# Mutating a helical minibinder against a Eubacteriales phosphoesterase

The target was a phosphoesterase from Eubacteriales, possibly a single domain of the full protein.

Target sequence: MKVLVFSDSHSNIENMEKAIKMFENEIVGIIHLGDYVGDVEKIKKIYKDKCFLQVSGNNDFTDISNEKIVDINGYKVFLTHGHEYNVYFGIDKLYYRLNEIGVNIGLYGHTHKPFVFFEDDFLILNPGSISFPRGFSVSTFALIEFLDNISYKFYGIFDDTIKEITK

The binding site lay in loops that displayed aromatic, polar and positively charged side chains. Facing it was a helical minibinder of 85 residues.

Starting binder sequence: SEKEFEDDLKHLKLVVERVKRNGADEELLEAILDVLEDFVEDMGIPKKYYKDVQEIFDFMEKQVKGDPELLAYYERVYKEFKKLQ

Backbone model:
Amino acid sequence: MKVLVFSDSHSNIENMEKAIKMFENEIVGIIHLGDYVGDVEKIKKIYKDKCFLQVSGNNDFTDISNEKIVDINGYKVFLTHGHEYNVYFGIDKLYYRLNEIGVNIGLYGHTHKPFVFFEDDFLILNPGSISFPRGFSVSTFALIEFLDNISYKFYGIFDDTIKEITK
Amino acid sequence: SEKEFEDDLKHLKLVVERVKRNGADEELLEAILDVLEDFVEDMGIPKKYYKDVQEIFDFMEKQVKGDPELLAYYERVYKEFKKLQ
């Protein structure tokens, strides 16, 4: 069961469309981690046969929750935009939150930079920004596979080319 | 919101004070610039805090001037901040 993970699209859906088209025959669903939830609504109209999960970001004004616990192929996954967890300076608050709620998988956004911590089936992952990378990053997204084990890949967008990147 | 900005600024000031005492590696300096970029490009800066943010930029200039890549990032973000004033 493969899922695409996006965050921080900021009114630009172009790179999400490219990524989804590349993986449309492999994935069952799409996660969007906020900023902006309206971008997901545009994508839903195009990919009606896909499952969408989303949380709101700090720049979203909506009734959609800013965090959720979801079940993906028997794995409990915590979804958050991350803006309430001080994520610019590390994952400590998010890590404590995951332990508090008994969840081993946390997906967050907000920083516009890809990040991964993966040890002993404990995963914290940020896909980066699909549209507006920060610092020295490029536009990025992640692909997560939920099988007997969890695996992930990161992809960077270089002009019109999507390439796997090492994180 | 202004309260969200105030909370983030407070955290950033604490990080800056730690840098003054202990120094910083490139990763920490980049993280500070990332927060400043979020203030300038996304969150917005209430006018009553322009002086506080200016002081952080002044400090960061000293921290990054020996690193060409960080200096280039600093200058890009600072240019956008100056437009707000």
């Amino acid at each position: 069961m493969k899922v695409l993970v996006f965050s921080d699209s900021h009114s630009n859906i172009e790179n999400m469309e490219k990524a989804i088209k590349m993986f449309e025959n492999e994935i069952v669903g799409i996660i969007h981690l906020g900023d902006y939830v309206g971008d997901v609504e545009k994508i839903k109209k195009i990919y009606k046969d896909k499952c969408f999960l989303q949380v709101s970001g700090n720049n979203d004004f909506t009734d959609i929750s800013n965090e959720k616990i979801v079940d993906i192929n028997g794995y409990k996954v915590f979804l958050t935009h991350g803006h309430e967890y001080n994520v610019y300076f590390g994952i400590d608050k998010l890590y404590y939150r995951l332990n508090e709620i008994g969840v081993n998988i946390g997906l967050y956004g907000h920083t516009h930079k890809p990040f991964v911590f993966f040890e002993d089936d404990f995963l914290i992952l940020n896909p980066g920004s699909i549209s507006f990378p920060r610092g020295f990053s490029v536009s990025t997204f992640a692909l997560i596979e939920f099988l007997d084990n969890i695996s992930y890949k990161f992809y960077g967008i270089f002009d019109d080319t999507i390439k796997e990147i090492t994180k | 919101s202004e309260k969200e900005f105030e909370d983030d600024l407070k955290h950033l000031k604490l990080v800056v004070e730690r840098v003054k005492r202990n120094g910083a590696d490139e990763e920490l300096l980049e993280a500070i610039l990332d927060v400043l970029e979020d203030f300038v490009e996304d969150m917005g800066i209430p006018k009553k805090y322009y002086k506080d943010v200016q002081e952080i930029f002044d400090f960061m200039e000293k921290q990054v001037k020996g690193d060409p890549e960080l200096l280039a990032y600093y200058e890009r973000v600072y240019k956008e901040f100056k437009k707000l004033q």

All structures were computed, and every statement about binding came from a prediction rather than an experiment.

At the start, binder helices 1 and 2 met target Phe89. Helix 2 also lay against target Tyr88, Lys113 and Arg134, while helix 4 reached target Gly135 and Phe136. Each trial made two mutations in the reference, meaning the best design up to that point, so their separate effects could only be inferred. Mutated residues always belong to the binder, and the partners they contact belong to the target.

## Trial 1: H11V and E37A

His11 in helix 1 grazed target Asn86, and Glu37 in helix 2 lay against Arg134. Replacing them with valine and alanine was predicted to be beneficial, and this design became the reference.

Val11 settled against Phe89, plausibly giving that ring more nonpolar cover. Ala37 hardly reached Arg134, but binder Glu41 formed a salt bridge with it. Binder Tyr73 lost its contact with Phe136.

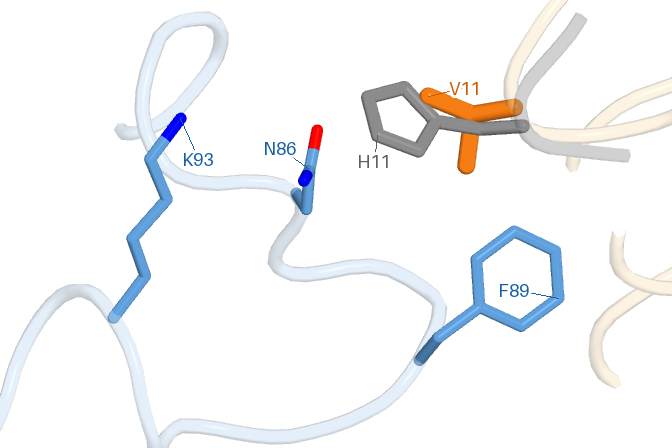
H11V beside target Asn86, Phe89 and Lys93, with the old side chain gray, the new one orange and target residues blue. Dashes in these pictures mark polar contacts in a single prediction; the discussion ignores those that don't recur across predictions.

## Trial 2: V35S and R76H

Val35 in helix 2 touched target Tyr88 and Phe89, while Arg76 in helix 4 hydrogen-bonded to the Gly135 backbone. These mutations were expected to hurt and were dropped.

Ser35 still met both rings, though with less nonpolar surface, and His76 found no lasting partner. Binder Tyr73 also lost its bond to Gly135, and Leu28 and Leu70 lost their aromatic contacts. These losses probably outweighed gains that included a hydrogen bond from binder Asp38 to Tyr88.

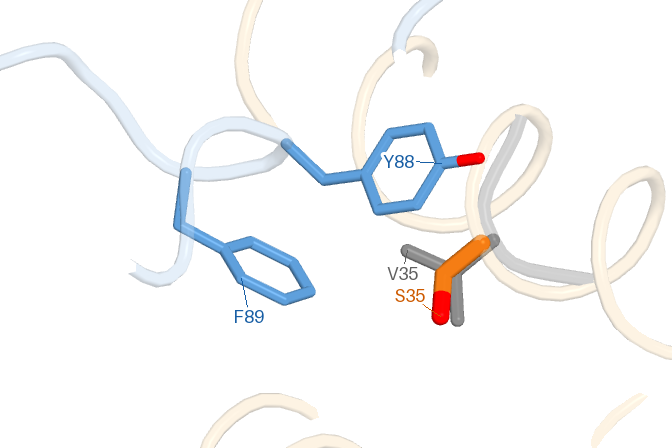
V35S with target Tyr88 and Phe89.

## Trial 3: V15L and A37Y

Val15 in helix 1 rested on target Phe89, and Ala37 just brushed Arg134. Enlarging both was predicted to be strongly deleterious, so the reference stood.

The complex could not be modelled reliably. Crowding was one possibility, but there were no contacts to test that idea against.

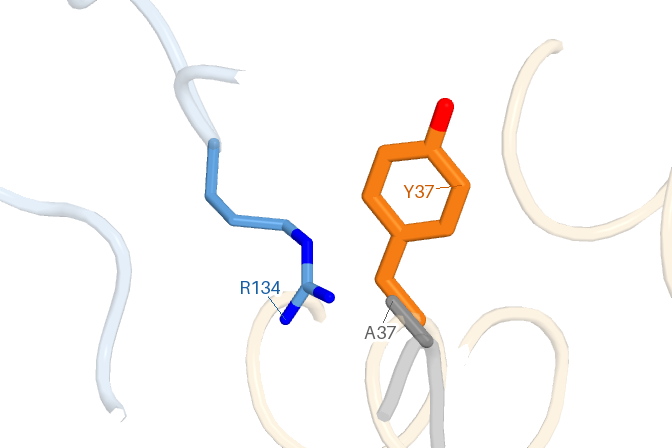
A37Y with target Arg134.

## Trial 4: A37D and E69K

Ala37 sat at the fringe of target Arg134, and Glu69 in helix 4 leaned on Phe136. This pair was expected to help, and both mutations were carried forward.

Asp37 formed a salt bridge with Arg134, a natural pairing of carboxylate and guanidinium that may explain the gain. Lys69 kept the Phe136 contact. Elsewhere in the binder, Asp34 reached Arg134, Asp38 hydrogen-bonded to Tyr88, and Tyr73 returned to Phe136.

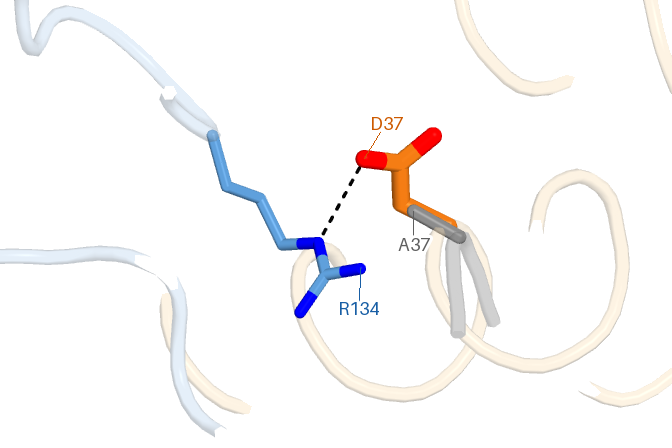
A37D with target Arg134.

## Trial 5: D37I and K69R

Asp37 held its salt bridge to target Arg134, and Lys69 touched Phe136. The prediction for isoleucine and arginine was deleterious, and neither was kept.

Both new residues met the same partners, but Ile37 could not pair with a charge, and binder Asp34 slipped off Arg134. The missing salt bridge seemed a likelier cause than the conservative change at 69.

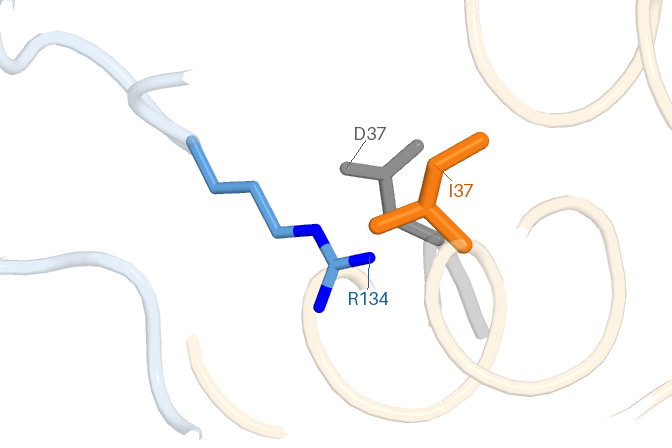
D37I with target Arg134.

## Trial 6: I32W and L70A

Ile32 in helix 2 lightly touched target Phe89, while Leu70 in helix 4 lay against Phe136. Together the mutations were expected to hurt badly and were discarded.

No trustworthy binding arrangement emerged. Tryptophan may have been too bulky, or alanine too small to support Phe136, and either could have disturbed the binder's own helix packing.

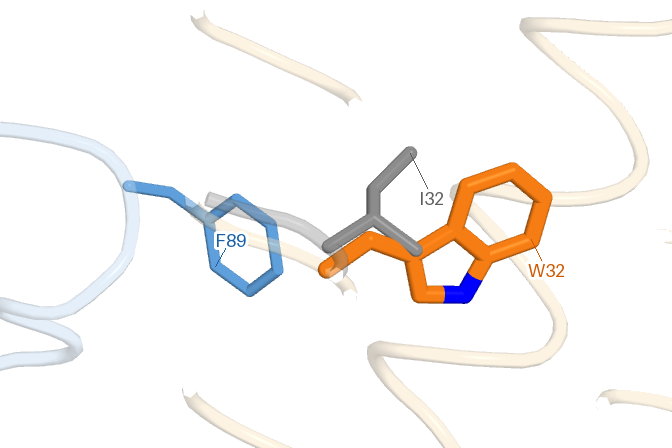
I32W with target Phe89.

## Trial 7: D37M and K69A

This trial again replaced Asp37, paired with target Arg134, and Lys69, beside Phe136. It was predicted to be deleterious, leaving the reference unchanged.

Met37 touched Arg134 without a salt bridge, and even Ala69 still reached Phe136. Binder Asp34 lost Arg134, while Asp38 moved against that arginine and gave up its bond to Tyr88. As in trial 5, nonpolar contact appeared a poor substitute for charge pairing.

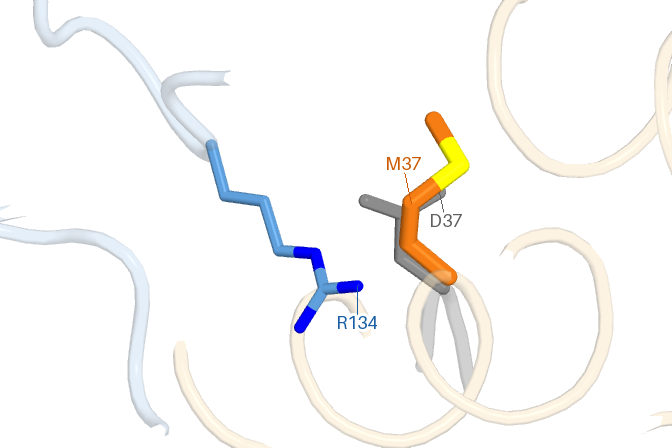
D37M with target Arg134.

## Trial 8: V11S and A31W

Val11 in helix 1 and Ala31 in helix 2 both lay against target Phe89. Serine and tryptophan here were expected to hurt severely, and the design was set aside.

Ser11 stayed by Phe89 and hydrogen-bonded to Asn86. Trp31 contacted Tyr88 instead of Phe89, bonding to its backbone. Binder Leu28 lost Phe89, Asp34 and Asp38 lost interactions with Tyr88, and Glu4 came near the like-charged target Glu84. The large indole probably displaced the binder, and the new hydrogen bonds did not compensate.

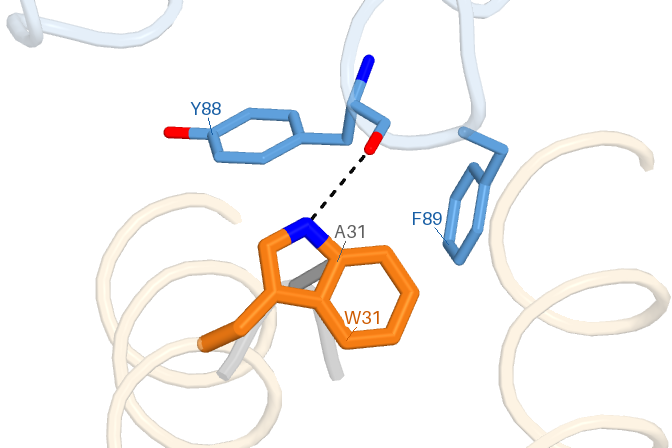
A31W with target Tyr88 and Phe89.

## Trial 9: L28K and D37E

Leu28 in helix 2 covered part of target Phe89, and Asp37 paired with Arg134. The combination was predicted to be deleterious and was not retained.

Lys28 only skimmed Phe89. Glu37 touched Arg134 but made no salt bridge despite its charge, suggesting that side-chain length mattered too. Binder Asp34 again lost Arg134, and Asp38 lost its bond to Tyr88.

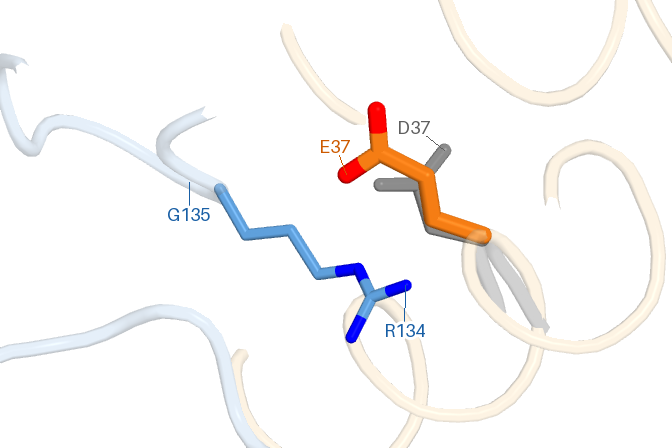
D37E with target Arg134 and Gly135.

## Trial 10: E30R and D34Q

In helix 2, Glu30 and Asp34 both formed salt bridges with target Lys113. Glu30 also touched Phe136, and Asp34 touched Tyr88 and Arg134. Reversing one charge and neutralizing the other was expected to hurt greatly, so both acids stayed.

The binder could no longer be placed with confidence. Lys113 had presumably lost its acidic partners and faced a repelling arginine instead.

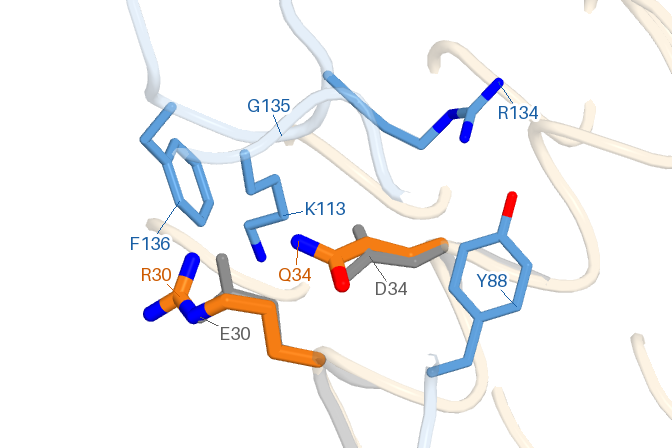
D34Q and E30R, laid onto the earlier design's pose, with target Tyr88, Lys113, Arg134, Gly135 and Phe136.

## Trial 11: L12V and Y73D

Leu12 in helix 1 made only glancing contact with target Phe89. Tyr73 in helix 4 lay against Gly135 and Phe136 and hydrogen-bonded to the Gly135 backbone. The predicted effect was strongly deleterious, and the variant was dropped.

Its placement was too uncertain to interpret. Aspartate probably lacked both the reach and the ring surface of tyrosine, though shortening Leu12 might also have loosened the binder.

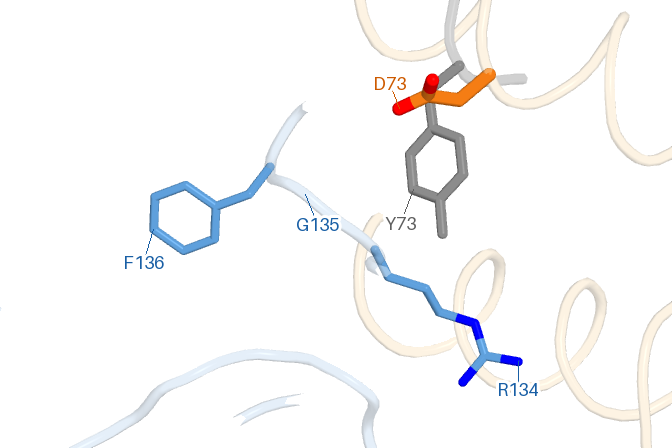
Y73D with target Arg134, Gly135 and Phe136.

## Trial 12: V15F and L70Q

Val15 touched target Phe89, and Leu70 touched Phe136. These mutations were expected to hurt, and the reference remained.

Phe15 still met Phe89, whereas Gln70 made no stable target contact, making the loss at Phe136 the more visible explanation. That a phenylalanine fitted at 15 also argued against blaming trial 3 on the size of Leu15 alone.

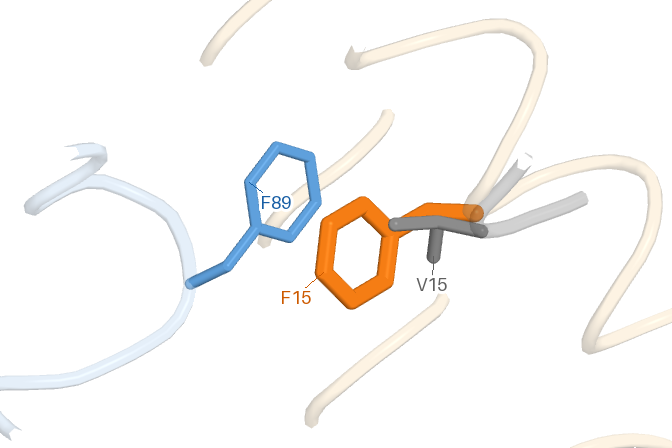
V15F with target Phe89.

## Trial 13: D34M and L70M

Asp34 sat among target Tyr88, Lys113 and Arg134, salt-bridged to the lysine, while Leu70 met Phe136. Two methionines were predicted to be deleterious and were not adopted.

Met34 kept those neighbours and added Gly135, and Met70 kept Phe136. However, the salt bridge vanished, as did hydrogen bonds from binder Asp38 to Tyr88 and Arg76 to Gly135. Broader contact apparently could not replace these polar interactions.

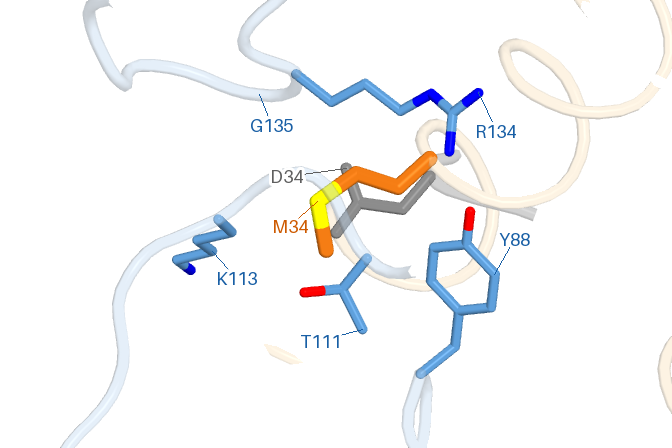
D34M with target Tyr88, Thr111, Lys113, Arg134 and Gly135.

## Trial 14: L12A and Y73K

Leu12 bordered target Phe89, and Tyr73 engaged Gly135 and Phe136. Alanine and lysine in their place were expected to hurt substantially, so neither was carried forward.

As in trial 11, no dependable complex was obtained. Losing the tyrosine plausibly explained both results, but Leu12 was shortened each time and could have shared responsibility.

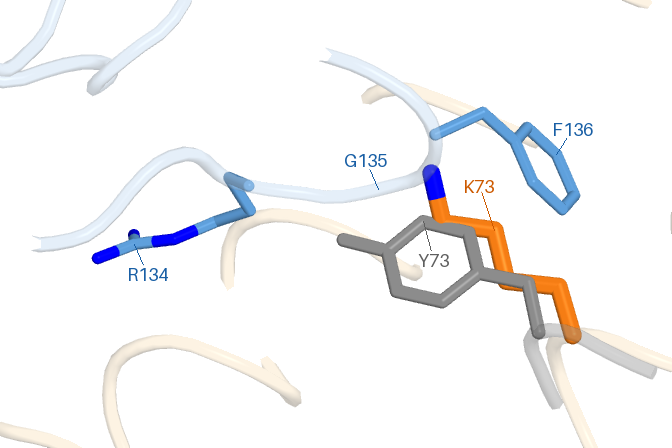
Y73K with target Arg134, Gly135 and Phe136.

## Trial 15: D8E and V15N

In helix 1, Asp8 had no persistent target contact, and Val15 rested on Phe89. This pair was predicted to be beneficial and gave a new reference.

Glu8 just reached target His83, and Asn15 stayed against Phe89. Binder Val11 gained Asn86, and Ile32 closed in on Phe89. A small adjustment in fit may have helped, but the contacts did not clearly explain the gain.

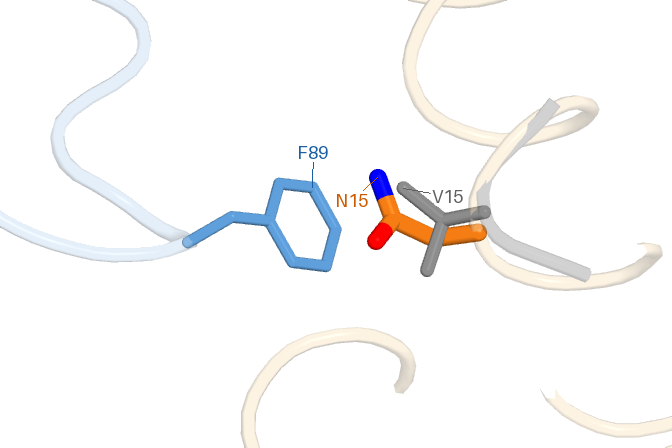
V15N with target Phe89.

## Trial 16: E4T and I32M

Glu4 in helix 1 brushed target Asn58 and His83, and Ile32 now lay against Phe89. The mutations were expected to help, and both were kept.

Thr4 grazed only Asn58, while Met32 maintained the Phe89 contact. Binder Glu8 gained a hydrogen bond to His110, Asp38 lay against Arg134, and Glu41 reached Phe132, although Val11 left Asn86. Flexible methionine may have eased the fit, and removing Glu4 may have reduced repulsion near target Glu84.

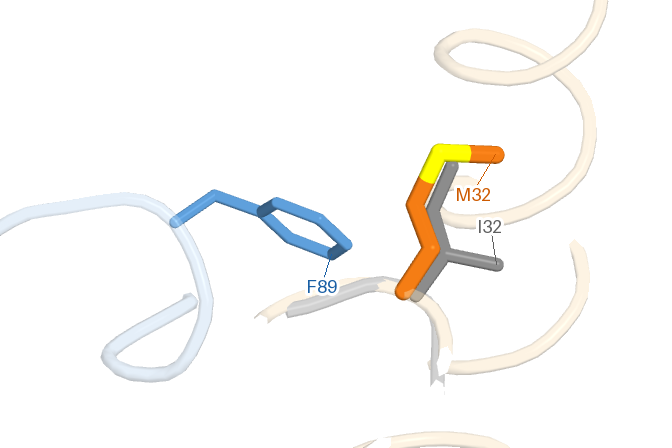
I32M with target Phe89.

## The final design

Trial 16 gave the best design overall, with a confidently modelled interface and far better predicted binding than the start. It carried E4T, D8E, H11V, V15N, I32M, E37D and E69K.

Final binder sequence: SEKTFEDELKVLKLNVERVKRNGADEELLEAMLDVLDDFVEDMGIPKKYYKDVQEIFDFMEKQVKGDPKLLAYYERVYKEFKKLQ

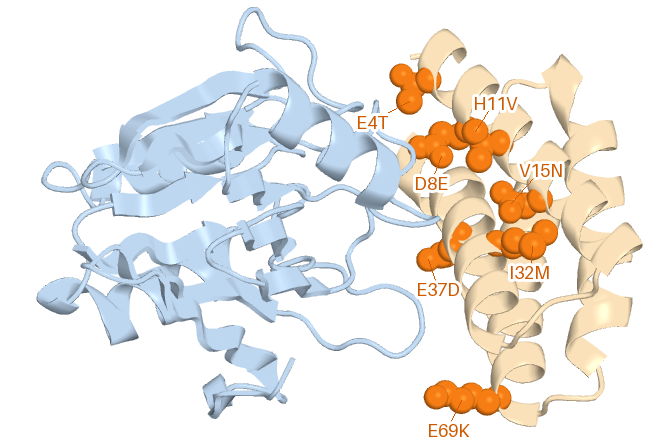
The final complex, with the target pale blue, the binder pale orange and side chains that differ from the start as orange spheres.

## What this target wants from a binder

The predictions favored a close, mostly nonpolar cradle for target Phe89, built from binder Val11, Leu28, Ala31, Met32 and Val35, with Asn15 accepted alongside. Variants with tryptophan at 31 or 32, serine at 11 or 35, or lysine at 28 all fared worse.

They also favored an acidic face on helix 2. Binder Glu30 and Asp34 paired with target Lys113, while Asp37, Asp38 and Asp42 paired with Arg134. Aspartate looked best at 37, and designs that removed the charges at 30 or 34 lost ground. Hydrogen bonds from binder Asp38 to Tyr88 and Glu8 to His110 accompanied these salt bridges.

On helix 4, the predictions favored keeping Leu70 and Tyr73 against target Phe136, with Tyr73 and Arg76 bonded to the Gly135 backbone. Position 69 kept its contact with every side chain tried. Because mutations came in pairs, these preferences remain inferences, but they argue against trading a salt bridge for nonpolar bulk or stripping cover from either Phe89 or Phe136.